# Mutating a minibinder against a phage tail tube protein

The target is a phage tail tube protein from Erysipelotrichaceae.

Target sequence: MGKIKRSLLKTFLNTDPGKGEGHEVWSLINKGVTSQNYQYNPETTTETYIGDDSASTSVDSYKVSVQTPMTAIQGEPVYDYIDGLRKKRAVGADCETQVLIVNAYDKQAGGAFSAELNQATIQITEFGGDGGKPITLQFTIALNGDPTLGTAKIEANGKVTFTKTVVGG

Starting binder sequence: SPPSKDEIDQVVELLWLYANDNGIDPADLSEEEAAQYLKNDQGYSERDARMLAREVVALFRRAAQQ

Backbone model:
């Protein structure tokens, strides 16, 4: 089987948070973003027990951070949303939203793709850039807690719908 | 065999994402460009790619009129 293309890892941002579960407006993070990485930053514990000569390492948790350098493009939903937060210097709950990760390479039943829903905090870090170059708006997305696993569909009208995976019967 | 509803739904998603990635309004996506993408990038046969492209482009245009 072939290698998985980067273009098949899709990140959607809820650009109208606070409307309740199922009322998200999923906007694709793409235009103006040429690189985006999910940094999982594992937190580990390393111990050498008194009876052992070698250390043991365990993974205790992950702190997921997504740095998003974005070229400013007026009218793009993601840019407009982040720029709105920047202008009002949003803090606290006003920086909270959701991120939907869609694995467009991982087909599921019902014509859907594997997806991961994350609670998220937007952290605006830089706005501006070098003279003679387009303006950038740089932000970091912190993913809070564990993801909700499920599937996503994109309908012909552009509506994106997340369906939570029900475990057990 | 005609394509299943599930296959059509997934091709809708693939072509929607393709159009968006390339700055194309899905309602403006041509059948030829959609078929080429399905054939060259998604591994569909020429016959299946043309059939699915026609079906899905029609869905995009219908959705845009509503």
């Amino acid at each position: 089987m072939g290698k998985i293309k980067r273009s098949l890892l899709k990140t959607f941002l809820n650009t109208d948070p606070g409307k309740g579960e199922g009322h998200e407006v999923w906007s694709l993070i793409n235009k103006g973003v040429t690189s985006q990485n999910y940094q999982y930053n594992p937190e580990t514990t390393t111990e050498t027990y008194i009876g052992d000569d070698s250390a043991s390492t365990s993974v205790d948790s992950y702190k997921v951070s997504v740095q998003t350098p974005m070229t400013a493009i007026q009218g793009e939903p993601v840019y407009d949303y982040i720029d709105g937060l920047r202008k009002k210097r949003a803090v606290g709950a006003d920086c909270e939203t959701q991120v939907l990760i869609v694995n467009a390479y991982d087909k599921q039943a019902g014509g859907a793709f594997s997806a991961e829903l994350n609670q998220a905090t937007i952290q605006i870090t830089e706005f501006g850039g070098d003279g003679g170059k387009p303006i950038t708006l740089q932000f970091t997305i912190a993913l809070n807690g564990d993801p909700t696993l499920g599937t996503a569909k994109i309908e012909a009208n552009g509506k994106v719908t997340f369906t939570k995976t029900v475990v057990g019967g | 065999s005609p394509p299943s509803k599930d296959e059509i739904d997934q091709v809708v998603e693939l072509l929607w994402l393709y159009a968006n990635d390339n700055g194309i309004d899905p309602a403006d996506l041509s059948e030829e460009e959609a078929a080429q993408y399905l054939k060259n990038d998604q591994g569909y046969s020429e016959r299946d790619a043309r059939m699915l492209a026609r079906e899905v482009v029609a869905l995009f245009r219908r959705a845009a009129q509503q």

All structures and outcomes here are computed predictions, and none has been checked by experiment.

## Trial 1: Glu13→Tyr

Would the Glu13→Tyr variant be expected to bind better or worse than the starting design?

Result: Neither; predicted binding is about the same, so the starting design stays. In the binder's first helix, Glu13 lies against target Phe113, Lys153 and Ile154 and hydrogen-bonds to the Ile154 backbone. Tyrosine loses that bond but also reaches target Val102 and Ala104, while binder Trp16 loses touch with target Phe12. The gains and losses may cancel.

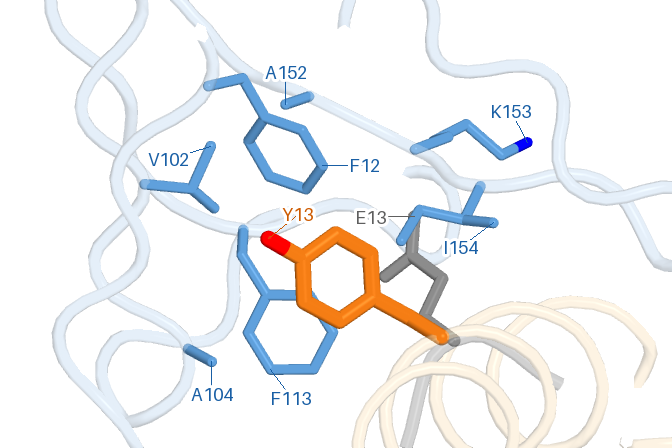
Glu13→Tyr, with the old side chain in gray, the new one in orange, and target residues including Phe113, Lys153 and Ile154 in blue. Each close-up shows one of several predicted models, with close polar atoms joined by dashes; the text follows the consensus of the predictions, so the two can differ.

## Trial 2: Asp6→Met

Would Asp6→Met hurt how this binder is predicted to stick to the target?

Result: Yes, it is predicted to hurt, and it is dropped. Asp6, early in the first helix, rests on target loop residues Gly110 and Gly111 and hydrogen-bonds to the Gly110 backbone. Methionine's side chain cannot reproduce that bond, a plausible cause, though the variant cannot be placed reliably on the target.

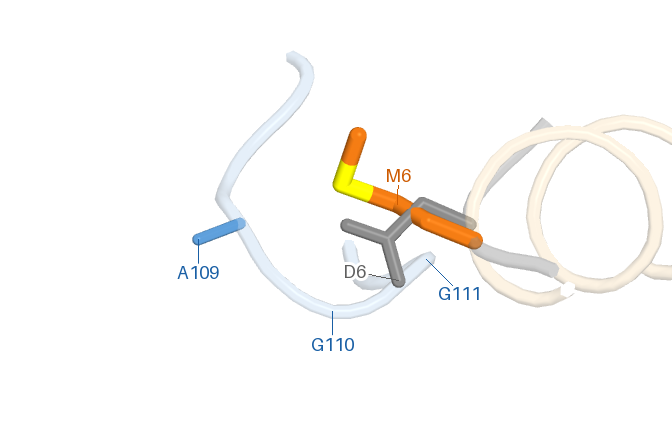
Asp6→Met beside target Ala109, Gly110 and Gly111.

## Trial 3: Ala63→Leu

Does Ala63→Leu hurt or help predicted binding?

Result: It hurts greatly, so alanine stays. Ala63, in the third helix, sits against target loop residues Ala156 and Asn157. The leucine variant has no dependable bound structure, but its larger, branched side chain may be too bulky for a spot that suits a methyl group.

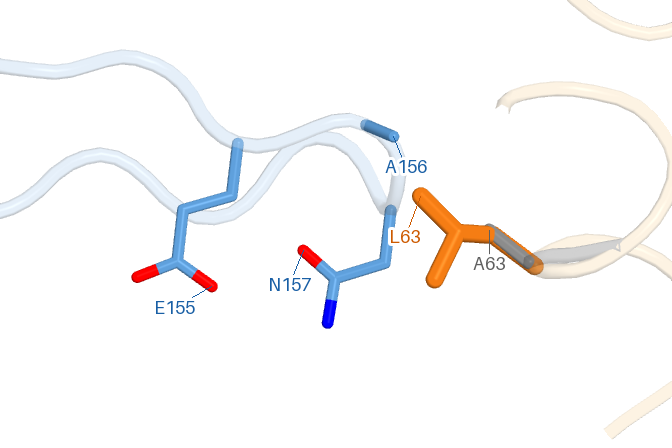
Ala63→Leu, laid onto the earlier design's pose, near target Glu155, Ala156 and Asn157.

## Trial 4: Asp9→Leu

How does Asp9→Leu look for binding?

Result: Poor; predicted binding deteriorates, and the mutation is set aside. Asp9 in the first helix touches target Gly111 and forms a salt bridge with target Lys153. Leucine only grazes target Gly110. With no negative charge to offer the lysine, it probably gives up a useful attraction for little in return.

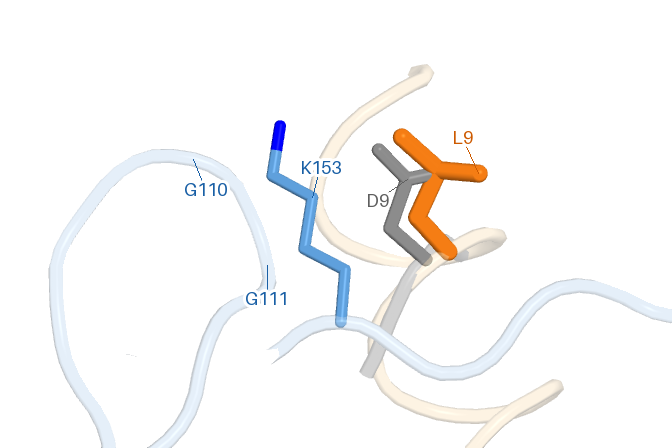
Asp9→Leu with target Gly110, Gly111 and Lys153.

## Trial 5: Glu13→Asn/Asp21→Pro

Is Glu13→Asn/Asp21→Pro likely to make the binder stickier toward the target?

Result: No, it is predicted to be far less sticky, and both mutations are discarded. Beforehand, Glu13 bonds to the backbone of target Ile154, while Asp21, late in the same helix, pairs with target Lys10 and hydrogen-bonds to target Asn30. The variant's placement is uncertain. Proline removes a charge and can disturb a helix, but the two effects cannot be separated.

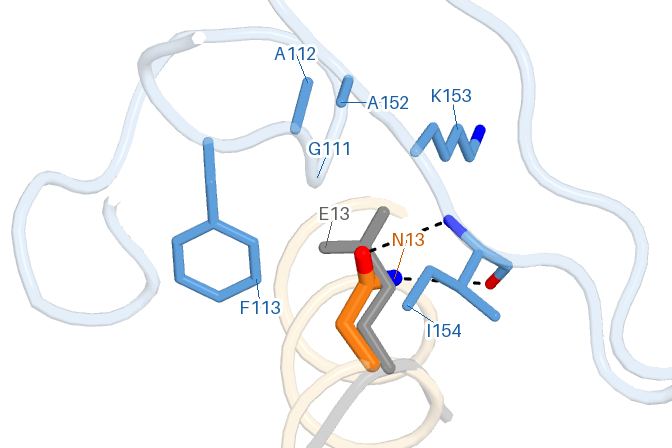
Glu13→Asn near target Phe113, Lys153 and Ile154.

## Trial 6: Asp6→Ser

Would the Asp6→Ser variant be expected to bind better or worse than the best design so far?

Result: Worse, by prediction, so the starting design remains. Serine hydrogen-bonds to the backbone of target Gly111 instead of Gly110 and lacks aspartate's close fit against both glycines. A hydrogen bond to this loop is apparently not enough; aspartate's reach or charge may matter too.

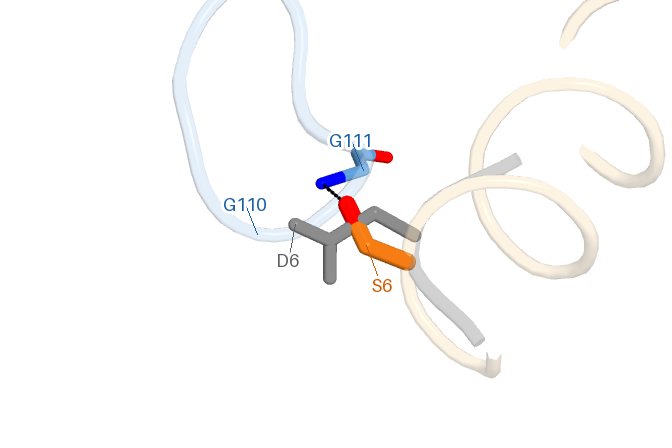
Asp6→Ser next to target Gly110 and Gly111.

## Trial 7: Asp9→Pro

Would Asp9→Pro hurt the binder's modelled hold on the target?

Result: Yes, it is predicted to hurt, and aspartate stays. Proline makes no lasting target contact, so the salt bridge to target Lys153 goes, and binder Asp6 also lets go of the glycine loop. New contacts from binder Leu17 to target Phe113 and binder Asp21 to target Ser7 do not compensate. As with leucine, the missing charge pair is a likely cause.

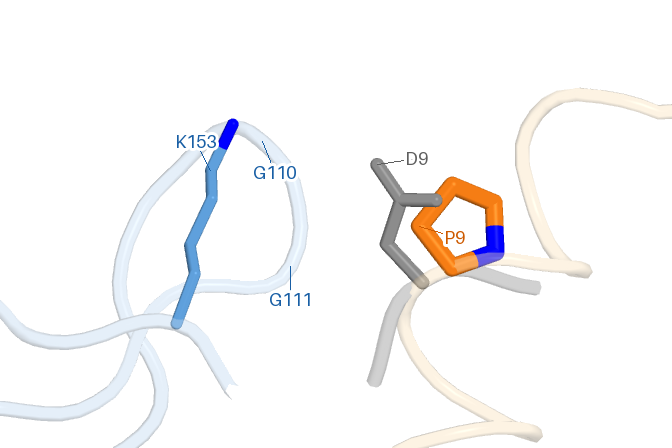
Asp9→Pro with target Gly110, Gly111 and Lys153.

## Trial 8: Gln10→His

Does Gln10→His hurt or help computed binding?

Result: It helps greatly, and this variant becomes the best design so far. Gln10 in the first helix contacts target Lys107, Gly111 and Phe113 and hydrogen-bonds to the backbone of target Ala112. Histidine keeps all of this, fits against Ala112 and adds a bond to the backbone of target Gln108. Its flat ring, with two nitrogens able to hydrogen-bond, probably links these backbone groups more rigidly than flexible glutamine could.

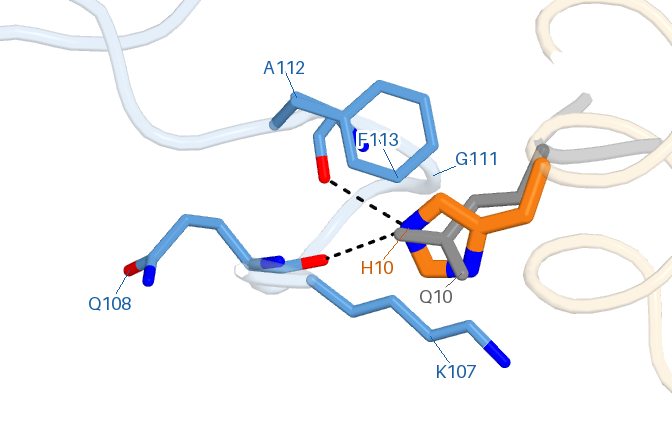
Gln10→His among target Lys107, Gln108, Gly111, Ala112 and Phe113.

## Trial 9: Leu17→Thr/Asp41→Glu

How does Leu17→Thr/Asp41→Glu look for binding?

Result: Very poor; predicted binding falls sharply, and neither mutation is kept. Leu17 in the first helix nestles against target Lys10, Phe12 and Ile154, and Asp41 in the second forms a salt bridge with target Lys5. No trustworthy arrangement emerges for the variant. Smaller, more polar threonine may suit the largely hydrophobic patch badly, but this trial alone cannot assign blame.

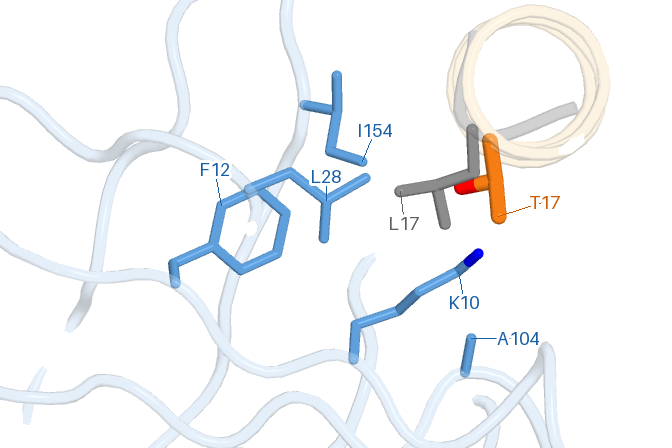
Leu17→Thr near target Lys10, Phe12 and Ile154.

## Trial 10: Gln42→Asn/Ala63→Gly

Is Gln42→Asn/Ala63→Gly likely to make the binder stickier?

Result: No, it is computed to be much less sticky, and the pair is dropped. Gln42 in the second helix only brushes target Leu8, and Ala63 meets target Ala156 and Asn157; neither replacement keeps a stable contact. Binder Trp16 also leaves target Phe12, although binder Asp41 and Tyr44 gain contacts with target Lys5 and Lys107, respectively. Losing alanine's methyl group and helix preference may matter, but that change is not isolated.

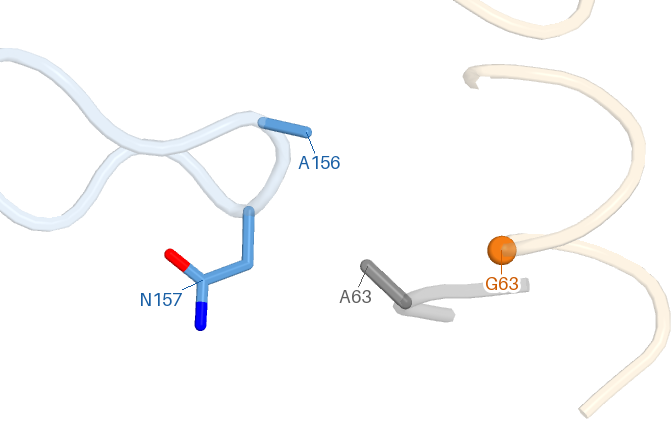
Ala63→Gly beside target Ala156 and Asn157.

## Trial 11: Trp16→Met

Would the Trp16→Met variant be expected to bind better or worse than the best design so far?

Result: Far worse in the prediction, so tryptophan stays. From the first helix, Trp16 spreads its broad ring against target Phe12, Ile154 and Gly158. The variant cannot be positioned with confidence. Methionine is also hydrophobic, but its thin, flexible chain probably cannot cover the same surface.

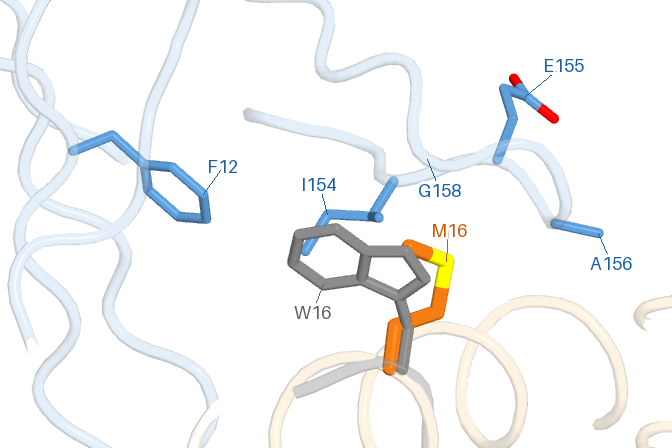
Trp16→Met, laid onto the earlier design's pose, with target Phe12, Ile154 and Gly158.

## Trial 12: Asp6→Leu

Would Asp6→Leu hurt how the binder is predicted to stick?

Result: Yes, it is predicted to hurt badly, and it is not kept. In the best design so far, Asp6 hydrogen-bonds to the backbones of both target Gly110 and Gly111. Leucine's side chain can make neither bond, and the variant's binding position is unclear. Together with methionine and serine, this suggests the loop prefers a short carboxylate.

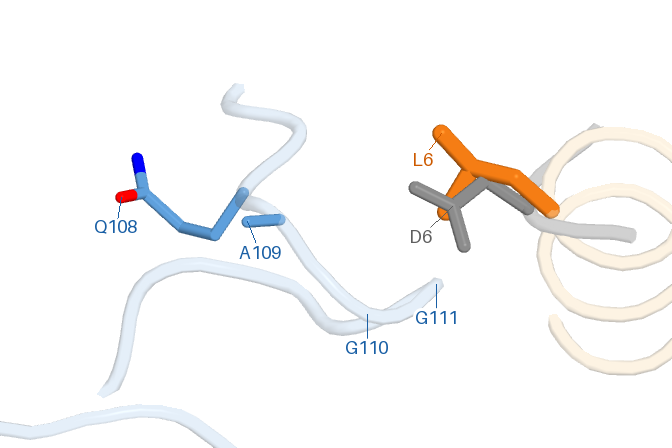
Asp6→Leu, laid onto the earlier design's pose, beside target Gln108 through Gly111.

## Trial 13: Asn20→Gln/Glu33→Arg

Does Asn20→Gln/Glu33→Arg hurt or help predicted binding?

Result: It helps, and both mutations join His10 in the best design so far. Asn20 in the first helix only skims target Leu28, Asn30 and Lys31. The longer glutamine settles against Leu28, and its backbone hydrogen-bonds to Asn30. Binder position 33, in the second helix, has no persistent target contact before or after. The new contacts are suggestive, but the charge reversal could also contribute.

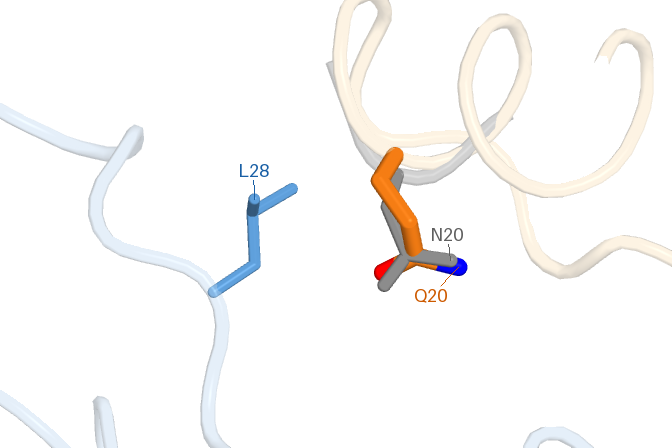
Asn20→Gln next to target Leu28.

## Trial 14: Asp41→Glu

How does Asp41→Glu alone look for binding?

Result: Unremarkable, with predicted binding essentially unchanged, so aspartate stays. Either acid forms the salt bridge with target Lys5, whose flexible side chain may accommodate the extra length. This points to Leu17→Thr as the likelier cause of the loss in trial 9, although the surrounding design now differs slightly.

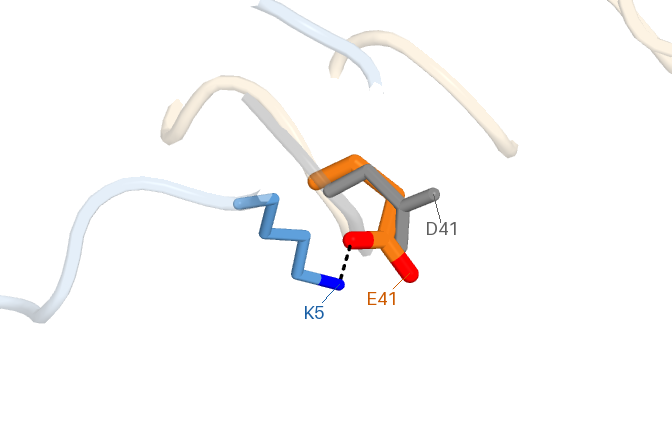
Asp41→Glu with target Lys5.

## Trial 15: Leu14→Gly

Is Leu14→Gly likely to make the binder stickier toward the target?

Result: No, it is expected to be far less sticky, and leucine stays. Leu14 in the first helix leans on target Phe113. Glycine loses that contact, and binder His10 loses both its contact with Phe113 and its bond to the target Ala112 backbone. Leucine thus seems to support its neighbor as well as cover the aromatic ring, and glycine may also loosen the helix.

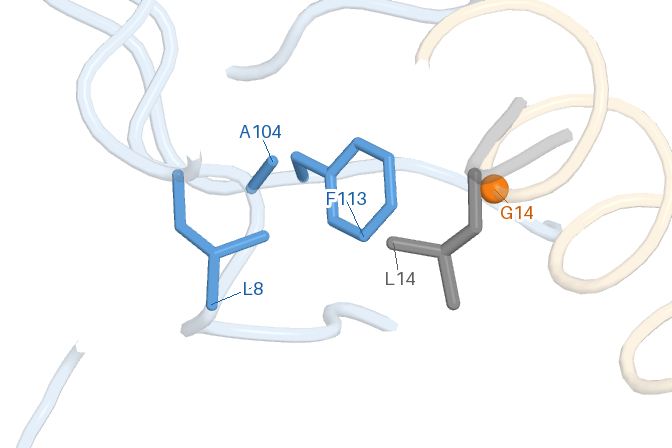
Leu14→Gly near target Leu8, Ala104 and Phe113.

## Trial 16: Trp16→Ser

Would the Trp16→Ser variant be expected to bind better or worse than the best design so far?

Result: Far worse, as computed, and it is discarded. No reliable complex emerges, and small, polar serine offers little to replace tryptophan's contact with target Phe12, Ile154 and Gly158. Since methionine also fares badly, this site seems to need a large, flat side chain.

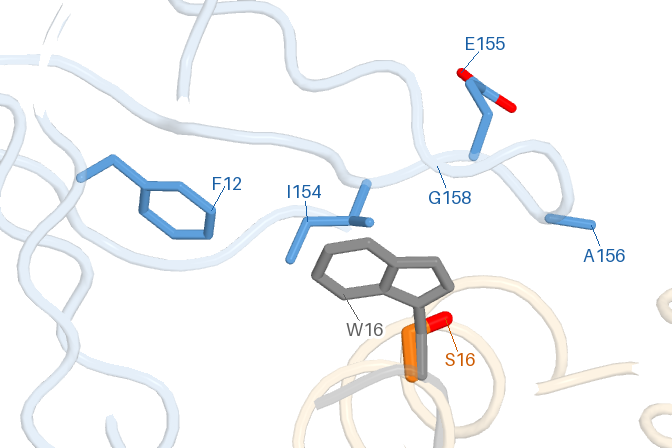
Trp16→Ser, laid onto the earlier design's pose, with target Phe12, Ile154 and Gly158.

## Trial 17: Asp21→Tyr

Would Asp21→Tyr hurt the binder's modelled grip on the target?

Result: Yes, it is predicted to hurt severely, so aspartate stays. Tyrosine touches target Ser7, Lys10 and Asn30 but gives up aspartate's salt bridge with Lys10. A new salt bridge between binder Glu7 and target Lys107 does not rescue it. Charge appears to be worth more here than added surface.

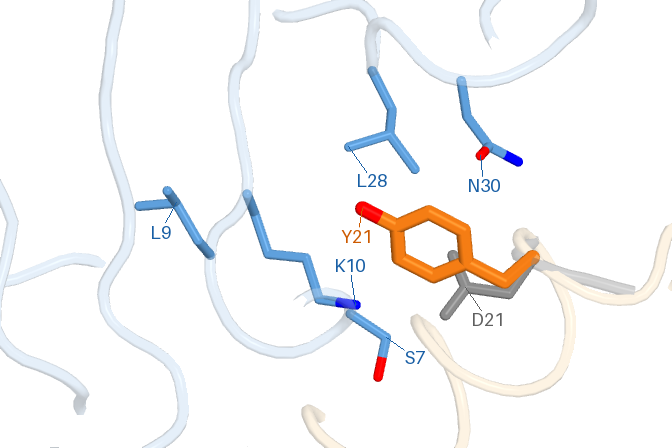
Asp21→Tyr among target Ser7, Lys10 and Asn30.

## Trial 18: Glu13→Gly/Gln20→Leu

Does Glu13→Gly/Gln20→Leu hurt or help predicted binding?

Result: Neither, and the pair is not adopted. Glycine loses glutamate's bond to target Ile154, only grazing that residue and target Phe113. Leucine still meets target Leu28, but the bond to target Asn30 disappears. Binder Val12 and Tyr44 gain contacts with target Glu155 and Lys107, while binder Asp6 and Trp16 lose their fit against target Gly111 and Phe12, respectively. The mutations may each be neutral, or may offset one another.

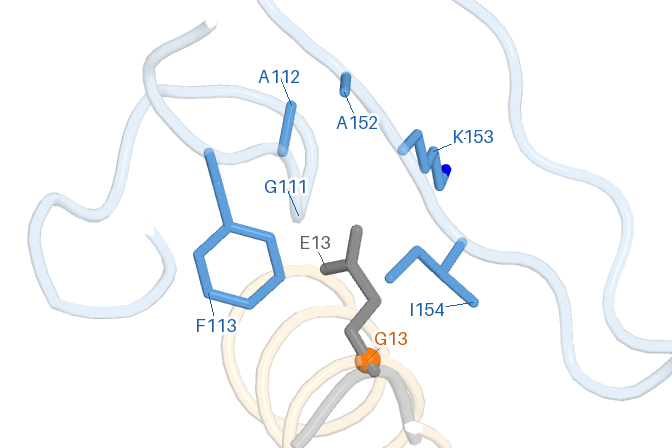
Glu13→Gly from the paired mutations, near target Phe113, Lys153 and Ile154.

## Trial 19: Glu13→Gly

How does Glu13→Gly alone look for binding?

Result: Promising: predicted binding improves, and the mutation is kept. Glycine again trades glutamate's contacts for a light touch on target Phe113 and Ile154, and binder Asp6 eases off target Gly111. Meanwhile, binder Val12 meets target Glu155, and binder Tyr44 hydrogen-bonds to target Lys107. Removing the side chain may let the binder settle differently, though the contacts do not fully explain the gain.

The comparison with trial 18 suggests that Gln20→Leu cancels this benefit, perhaps because that variant lacks the bond to target Asn30 and the contact between binder Trp16 and target Phe12.

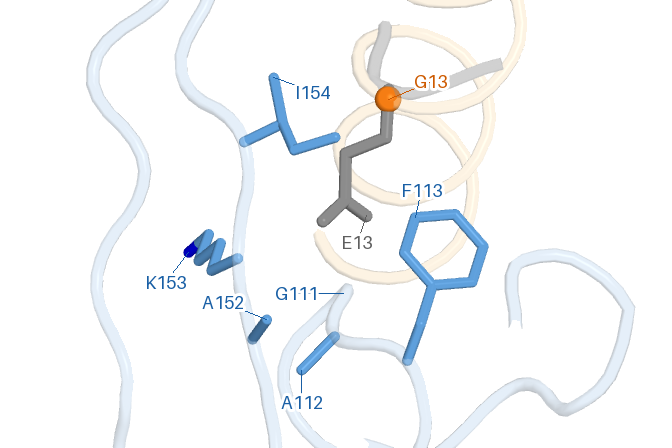
Glu13→Gly alone, near target Phe113, Lys153 and Ile154.

## Gln10→His/Glu13→Gly/Asn20→Gln/Glu33→Arg

The best design overall carries these four mutations. It is predicted to bind far better than the starting design, and its interface is modelled with confidence.

Final binder sequence: SPPSKDEIDHVVGLLWLYAQDNGIDPADLSEERAAQYLKNDQGYSERDARMLAREVVALFRRAAQQ

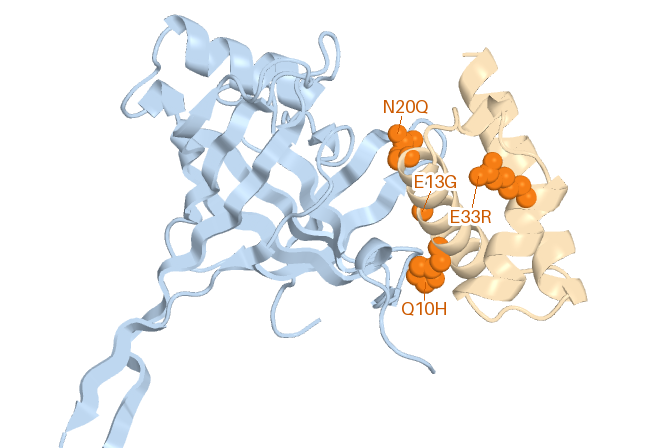
The whole final complex, with the target in pale blue, the binder in pale orange and the side chains that differ from the start as orange spheres.

## What does this target want from a binder?

The predictions favor an interface carried mainly by the binder's first helix. Its hydrophobic center places Leu14 on target Phe113, the large ring of Trp16 on target Phe12 and Ile154, and Leu17 on target Lys10 and Ile154. Histidine at binder position 10, bonding to the backbone of target Gln108 and Ala112, brings the largest predicted gain.

They also favor aspartates at binder positions 6, 9 and 21, facing the target's glycine loop, Lys153 and Lys10, respectively, while either acid serves at position 41 opposite target Lys5. Binder position 13 does best with glycine, position 20 with glutamine and position 63 with alanine. The separate value of binder Arg33 is unknown.

The predictions argue against replacing the first helix's interface aspartates with uncharged residues, shrinking its hydrophobic side chains, putting proline along its binding face, or adding bulk at position 63.